# Antibody recognition of a helical face of SepF

The antibody Fv examined here covered one face of a helix in SepF, a cell division protein from the Terrabacteria group, together with the neighbouring strands and loops. The helix presented charged, polar and small nonpolar side chains, with a hydrophobic patch where it met the strands. All structures were computed, and every effect on binding was judged from a model's assessment of the interface rather than measured.

Target sequence: MGLFKRKAKKKLEFTEYANYKGKDAKKRASLLTSFDRMEYMIVTDNSQETLFKICDTILAGKAVLANFDKLDARDANDMLAFISGVVYAKHGEVYKLDQKLFLFGRKEEYEDGSLYQYVEDTK

Starting design: VH: EVQLVQSGAEVKKPGASVKVSCKASGYDFETYIIHWVRQAPGQGLEWIGYIPLILKEATYARKFQGRVTMTADTSTSTVYMELSSLRSEDTAVYYCARSYFASSYPADYWGQGTLVTVSS VL: DVQVTQSPSSLSASVGDRVTITCRSSQSLLYKSGKYLLSWYLHKPGKAPQLLIYEASNRASGVPDRFSGSGSGTDFTLTISSLQPEDFATYYCQQIAFLPFTFGQGTKVEIK

Computed backbone of the complex, before any changes:
Amino acid sequence: MGLFKRKAKKKLEFTEYANYKGKDAKKRASLLTSFDRMEYMIVTDNSQETLFKICDTILAGKAVLANFDKLDARDANDMLAFISGVVYAKHGEVYKLDQKLFLFGRKEEYEDGSLYQYVEDTK
Amino acid sequence: EVQLVQSGAEVKKPGASVKVSCKASGYDFETYIIHWVRQAPGQGLEWIGYIPLILKEATYARKFQGRVTMTADTSTSTVYMELSSLRSEDTAVYYCARSYFASSYPADYWGQGTLVTVSS
Amino acid sequence: DVQVTQSPSSLSASVGDRVTITCRSSQSLLYKSGKYLLSWYLHKPGKAPQLLIYEASNRASGVPDRFSGSGSGTDFTLTISSLQPEDFATYYCQQIAFLPFTFGQGTKVEIK
Repeated sequence: MGLFKRKAKKKLEFTEYANYKGKDAKKRASLLTSFDRMEYMIVTDNSQETLFKICDTILAGKAVLANFDKLDARDANDMLAFISGVVYAKHGEVYKLDQKLFLFGRKEEYEDGSLYQYVEDTK
Repeated sequence: EVQLVQSGAEVKKPGASVKVSCKASGYDFETYIIHWVRQAPGQGLEWIGYIPLILKEATYARKFQGRVTMTADTSTSTVYMELSSLRSEDTAVYYCARSYFASSYPADYWGQGTLVTVSS
Repeated sequence: DVQVTQSPSSLSASVGDRVTITCRSSQSLLYKSGKYLLSWYLHKPGKAPQLLIYEASNRASGVPDRFSGSGSGTDFTLTISSLQPEDFATYYCQQIAFLPFTFGQGTKVEIK
């Protein structure tokens, strides 16, 4: 079983958001896509604090787009190994978008299709 | 069954290049790192470098920097090590070995070795 | 680069002997995981190296109980409690705490 997914996921179905924008402010937060909630992180070190912050963000239900450009290959690989284990435990997916740019999300974050669309758009 | 099968022995002249292959099977290829280690006649083991298969960004020992290139082909589960500008002291048995994808794990399975002979 | 130096370079022993090999590194091998990243390998001519011990003291899968590792910081020991005929080989320590990874020069264990 490969945890790291290839691009070429199914095309998103276009969805009308009419009742999202014109209705209830209380429902606005529940109607945000996983892409809208996604957190971009520039990873500056391989400390336990940084690692746990990334993992806690994922577990709190936010996809993370992590940039490892500031880390050498060893440190980046070690952090990827740990974070990928957390994603695996949540039946999620990891996408490599560039040399050191990775998208992490739990299964639930991929369900609305917005992250798949983002992955396709960054090709 | 885990297997790391390397390409056959090679004889090269000084100044040439050699490309040794290491084909993996029996495990999830991308979740491991491939190391390359050599042993010259009468000498000990020498670590050349490794390539994590998630990032595919190799790291080389300083001695080999500029002469070695490690690449991977996920579709065939094969890793390659190319050593250029060969000298007689590059005569050695070259091993590939795997370790789990965190770099703190030891090499737990090794290929059979590939003899590379560099002679005038 | 972190140097690791083995002692002795060679030794002669009989079946049943207790054998001790030491490995000393030029700096502590304590990694951020809290583990000492020192491994021991067995190597016979014509065969691939075989992992015996990792993280200084953990026996690899399938390795007999007569092999044990100990040590911390910069000083590490491989012990073979009762040498068997198949144990005559060259033994290497390797550190993987710091890039580049480095092997000791090897210890050849020969029949007396």

Numbering is sequential along each chain and follows no antibody scheme. Binder residues are labelled heavy or light, and all others belong to the target. In the starting model, heavy CDR-H2 lay against target F4, L80 and F102, while heavy CDR-H3 and the light chain converged on R74 and D78.

## The charged sites at target K100 and R74

The first trial made the replacement heavy E57K in CDR-H2, where the glutamate had rested against target A73 and formed a salt bridge with K100. Predicted affinity fell. The variant could not be placed reliably on the target, but the charge reversal probably turned an attraction to K100 into a repulsion.

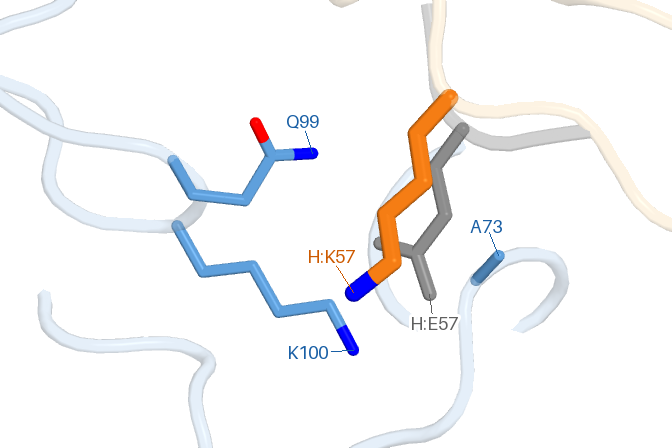
Heavy E57K is overlaid on the earlier design's pose, with the old side chain in gray, the new one in orange and target A73, Q99 and K100 in blue. In every panel, a dashed line is a polar contact in that particular model; only those that persist from model to model count as bonds in the text.

Light I96T altered a CDR-L3 residue that had made a backbone hydrogen bond with target R74. The replacement was predicted to weaken binding, and no dependable model of the complex emerged. Because a backbone bond does not require a particular side chain, the contacts left this result unexplained.

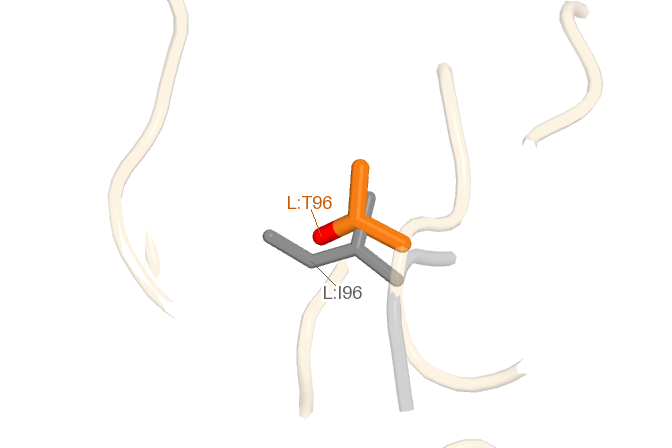
Light I96T is shown with no target residue near enough to be drawn.

The third trial combined heavy D28L, light L37V and light A97S. The aspartate had grazed target G2, the leucine had grazed R74, and the alanine had made a backbone hydrogen bond with R74. Predicted affinity dropped, and the binding geometry became uncertain. The light replacements may have disturbed the loops around R74, although their effects could not be separated from that of heavy D28L.

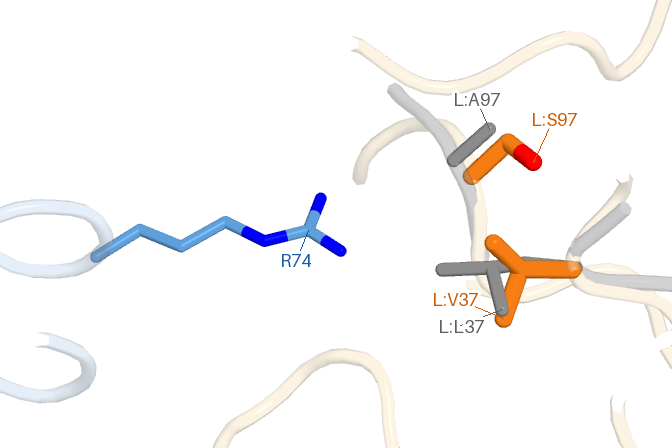
Light A97S and light L37V are shown beside target R74.

Heavy S103L, light I96S and light L99F came next. All three original residues had contacted target R74: the serine through packing and a hydrogen bond, the isoleucine through its backbone, and the leucine through packing. The serine had also hydrogen-bonded to D78. Together the replacements were predicted to weaken binding, and they gave no reliable pose. Loss of the heavy-chain hydroxyl and crowding of R74 by larger side chains were both plausible causes.

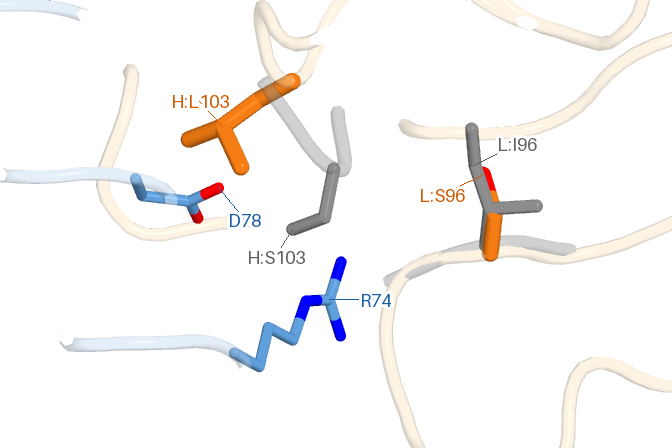
Heavy S103L and light I96S are superimposed on the earlier design's pose near target R74 and D78.

## CDR-L1 and the loops along the helix

The fifth trial introduced light S33F in CDR-L1, where the serine had made no lasting contact with the target. Predicted affinity rose sharply, and this variant became the best design so far. The phenylalanine lay against target Q48, F52 and F82, while light K32 gained a hydrogen bond to the backbone of N46. The ring probably buried an aromatic surface that serine was too short and polar to cover.

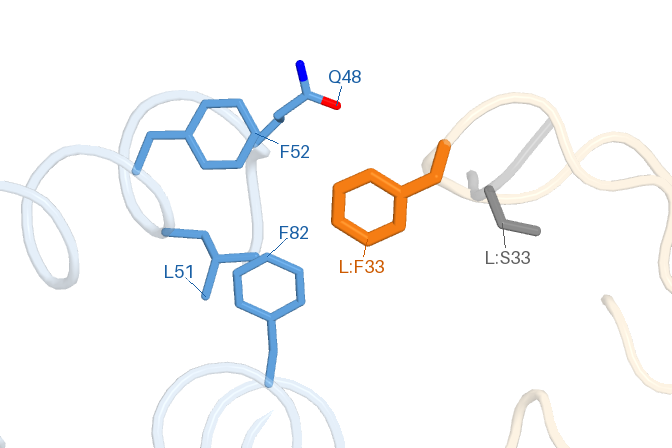
Light S33F is shown with target Q48, L51, F52 and F82.

On that background, heavy P52I replaced a CDR-H2 proline that had rested on target N77. Predicted affinity declined, so the proline stayed. The isoleucine touched both A73 and N77, but heavy L55 left A76 for A73 and K100, and light K32 lost its bond to N46. In this setting, the rearrangement may have cost more than the added packing returned.

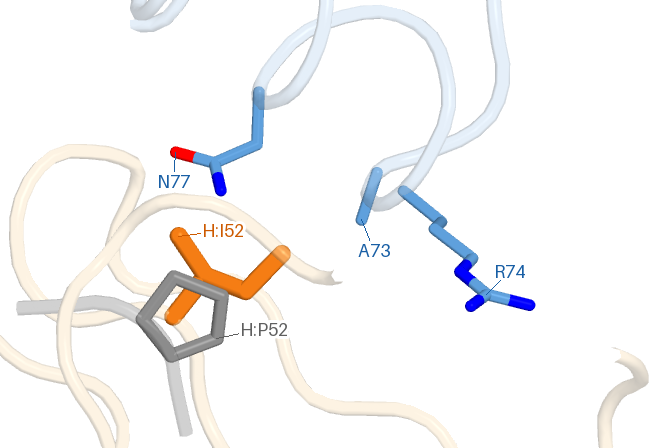
Heavy P52I is shown with target A73, R74 and N77.

The seventh trial joined heavy S103R, light F33Y and light L99P. The serine had hydrogen-bonded to target R74 and D78, the phenylalanine had covered Q48, F52 and F82, and the leucine had leaned on R74. The combination was predicted to weaken binding greatly, and no trustworthy pose was obtained. An arginine near R74 could have been repelled, a tyrosine hydroxyl could have been costly to bury, or a proline could have distorted CDR-L3. The trial did not distinguish among these possibilities.

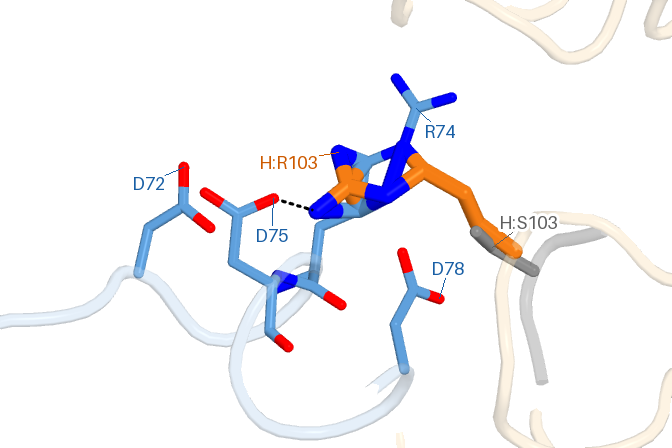
Heavy S103R is shown with target D72, R74, D75 and D78.

## The heavy chain at the target's N-terminus and strands

Heavy T31D, heavy K56D and light I96S were tried together. Neither heavy residue had held a steady contact, whereas the light isoleucine had made its backbone bond with target R74. Predicted affinity rose, and all three replacements joined light F33 in the best design so far.

Heavy D31 now lay against target G2 and L3 and hydrogen-bonded to the L3 backbone. Heavy D56 only brushed Q99, and light S96 preserved the bond with R74. Heavy D28 also settled against G2, heavy E30 formed a salt bridge with R6, and heavy L55 reached A73, although heavy P52 eased away from N77 and heavy I54 from L80. Added negative charge may have suited this lysine- and arginine-rich region of the target, but no single replacement could be credited.

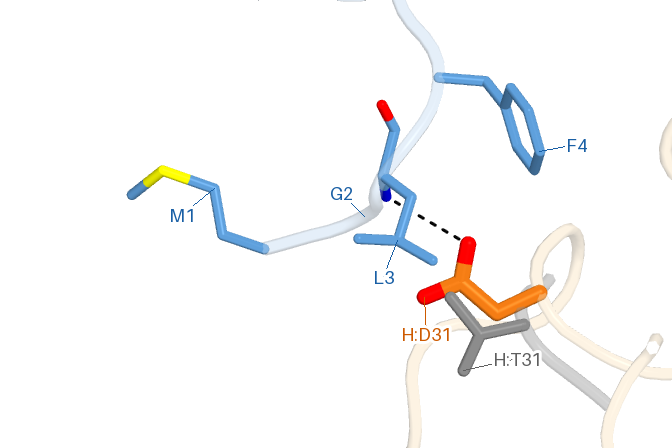
Heavy T31D is shown beside target M1, G2, L3 and F4.

The ninth trial changed CDR-H2 through heavy Y50R, heavy L55V and heavy E57G. The tyrosine had lightly touched target R74, and the glutamate had contacted A73 and paired with K100. The leucine had nestled among A73, A76, N77, L80 and F102, with a backbone bond to Q99. Predicted affinity fell steeply, and the complex could not be modelled with confidence. Reduced hydrophobic packing, a lost salt bridge and a positive charge near R74 could each have contributed.

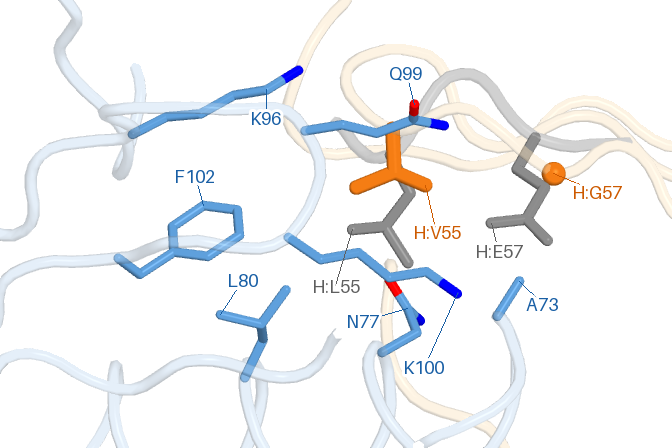
Heavy L55V and heavy E57G are overlaid on the earlier design's pose among target A73, N77, L80, K96, Q99, K100 and F102.

Heavy F101L replaced a CDR-H3 residue that had touched target L3, F4, N77, L80 and A81 and made a backbone hydrogen bond with N77. Predicted affinity was essentially unchanged, and the phenylalanine was retained. Leucine kept the backbone bond and the contacts with L3 and A81, while heavy P52 returned to N77. The wider reach of the ring apparently added little.

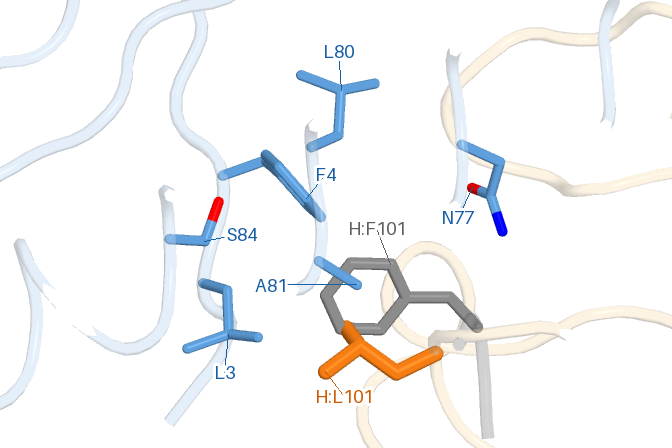
Heavy F101L is shown with target L3, F4, N77, L80, A81 and S84.

Heavy F101N then put a small polar residue in place of the same ring, between the target's helix and N-terminus. Predicted affinity again held level, and the replacement was not carried forward. Asparagine preserved the backbone bond with target N77 and the contact with A81, while heavy P52 regained N77 and light F33 regained F52. The contacts shared by all three residues may have mattered most, or the gains elsewhere may have offset the lost packing.

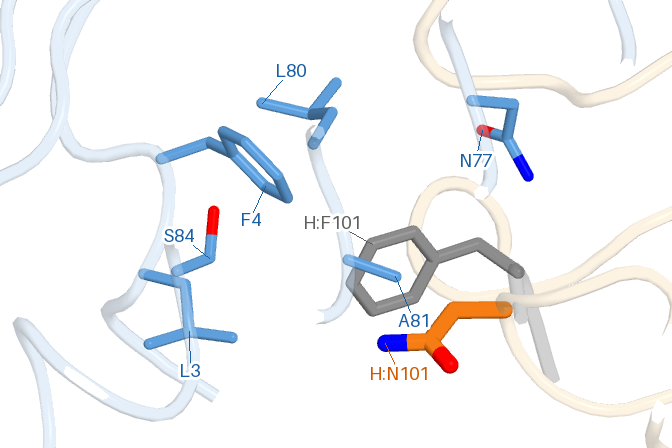
Heavy F101N is shown among target L3, F4, N77, L80, A81 and S84.

In the twelfth trial, heavy D56H replaced the aspartate that had brushed target Q99. The change was predicted to weaken binding. Histidine made the same marginal contact, so direct interactions offered no explanation. A longer-range attraction between the aspartate and target K96 or K100 may have been lost.

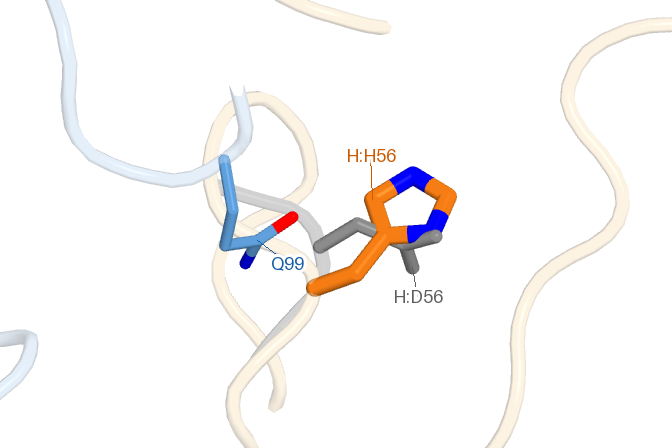
Heavy D56H is shown next to target Q99.

Heavy I54E changed a residue that had lain against target F4, K96 and F102 and made a backbone hydrogen bond with K96. A large fall in predicted affinity followed. The glutamate touched only L80, heavy D28 lost M1 and G2, and heavy E30 lost its salt bridge with R6. Burying a carboxylate in a hydrophobic patch is costly, and the mismatch probably dislodged the target's N-terminal segment as well.

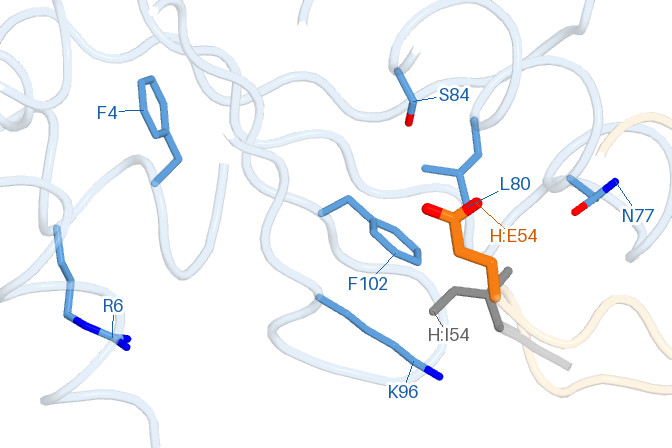
Heavy I54E is shown with target F4, R6, N77, L80, S84, K96 and F102.

## The helix face and its margins

The fourteenth trial repeated heavy P52I, now alongside heavy D31, heavy D56 and light S96, where the proline had only skimmed target N77. The replacement was predicted to strengthen binding and entered the best design so far. Isoleucine contacted A73 and N77, and heavy I54 took over the contact with L80 from heavy L55. Since the same replacement had lowered predicted affinity earlier, the intervening changes had probably repositioned the loop to accommodate it.

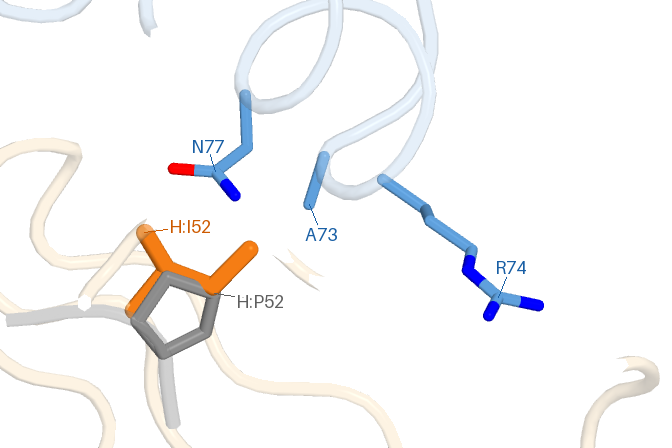
Heavy P52I is shown beside target A73, R74 and N77.

Light F33K exchanged the ring, which by then rested on target F82, for a flexible, charged side chain. Predicted affinity fell. Lysine still reached F82, but heavy I54 lost its contact with L80. A thin aliphatic chain ending in a charge was probably a poorer partner for F82 than another aromatic ring.

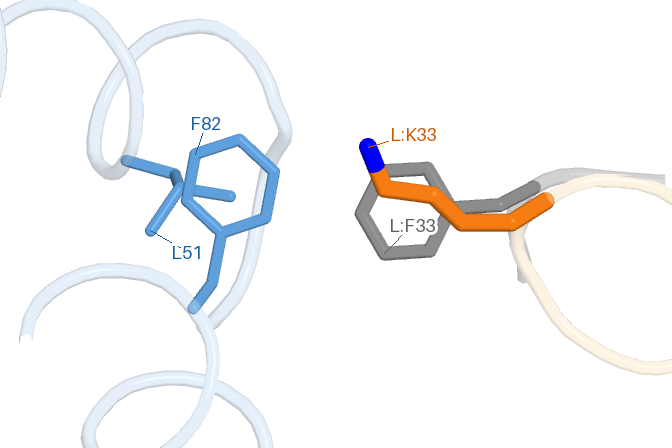
Light F33K is shown with target L51 and F82.

Heavy D31S replaced the aspartate that had hydrogen-bonded to the backbone of target L3. Predicted affinity stayed about the same, and the aspartate was kept. Serine made only glancing contacts with G2, L3 and F4, which suggested that neither the hydrogen bond nor the charge at this position was essential.

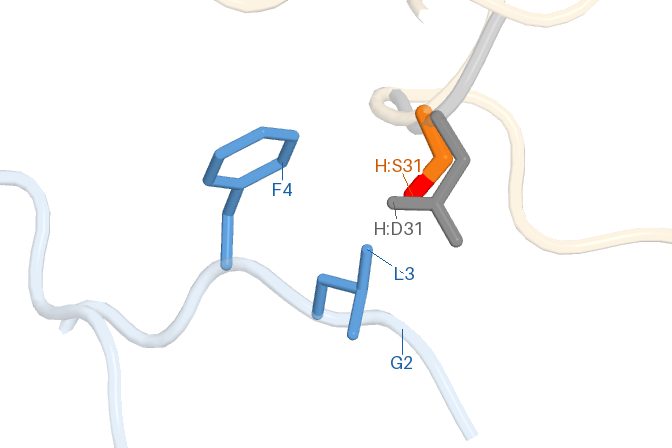
Heavy D31S is shown beside target G2, L3 and F4.

## The interface as a whole

The best design overall came from the fourteenth trial and carried heavy T31D, heavy P52I, heavy K56D, light S33F and light I96S. Its predicted affinity was far above that of the start, and its interface was modelled with confidence.

Final design: VH: EVQLVQSGAEVKKPGASVKVSCKASGYDFEDYIIHWVRQAPGQGLEWIGYIILILDEATYARKFQGRVTMTADTSTSTVYMELSSLRSEDTAVYYCARSYFASSYPADYWGQGTLVTVSS VL: DVQVTQSPSSLSASVGDRVTITCRSSQSLLYKFGKYLLSWYLHKPGKAPQLLIYEASNRASGVPDRFSGSGSGTDFTLTISSLQPEDFATYYCQQSAFLPFTFGQGTKVEIK

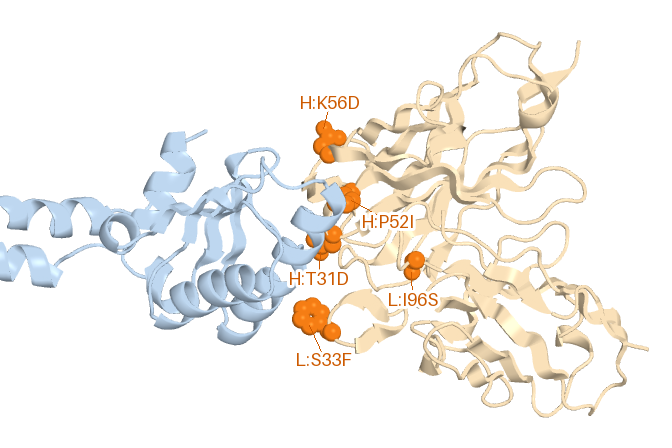
The final complex is shown with the target in pale blue, the binder in pale orange and the side chains that differ from the start as orange spheres.

The predictions favored hydrophobic packing on both sides of the helix. Phenylalanine at light 33 suited target F82, while heavy I54 and heavy L55 together covered the patch around F4, L80 and F102. Isoleucine at heavy 52 helped only after other positions had changed. Acidic residues suited the basic rim, where heavy E57 paired with K100, heavy E30 paired with R6, and aspartate was preferred to histidine at heavy 56. Target R74 was held by light Y31, light L99, light F101 and the CDR-L3 backbone. Heavy 31 and heavy 101 tolerated the smaller side chains tried.

The predictions argued against a negative charge at heavy 54, lysine at heavy 57 or light 33, and threonine at light 96. With less certainty, because the replacements came in groups, they also disfavored trimming heavy L55 and adding bulk or positive charge around target R74.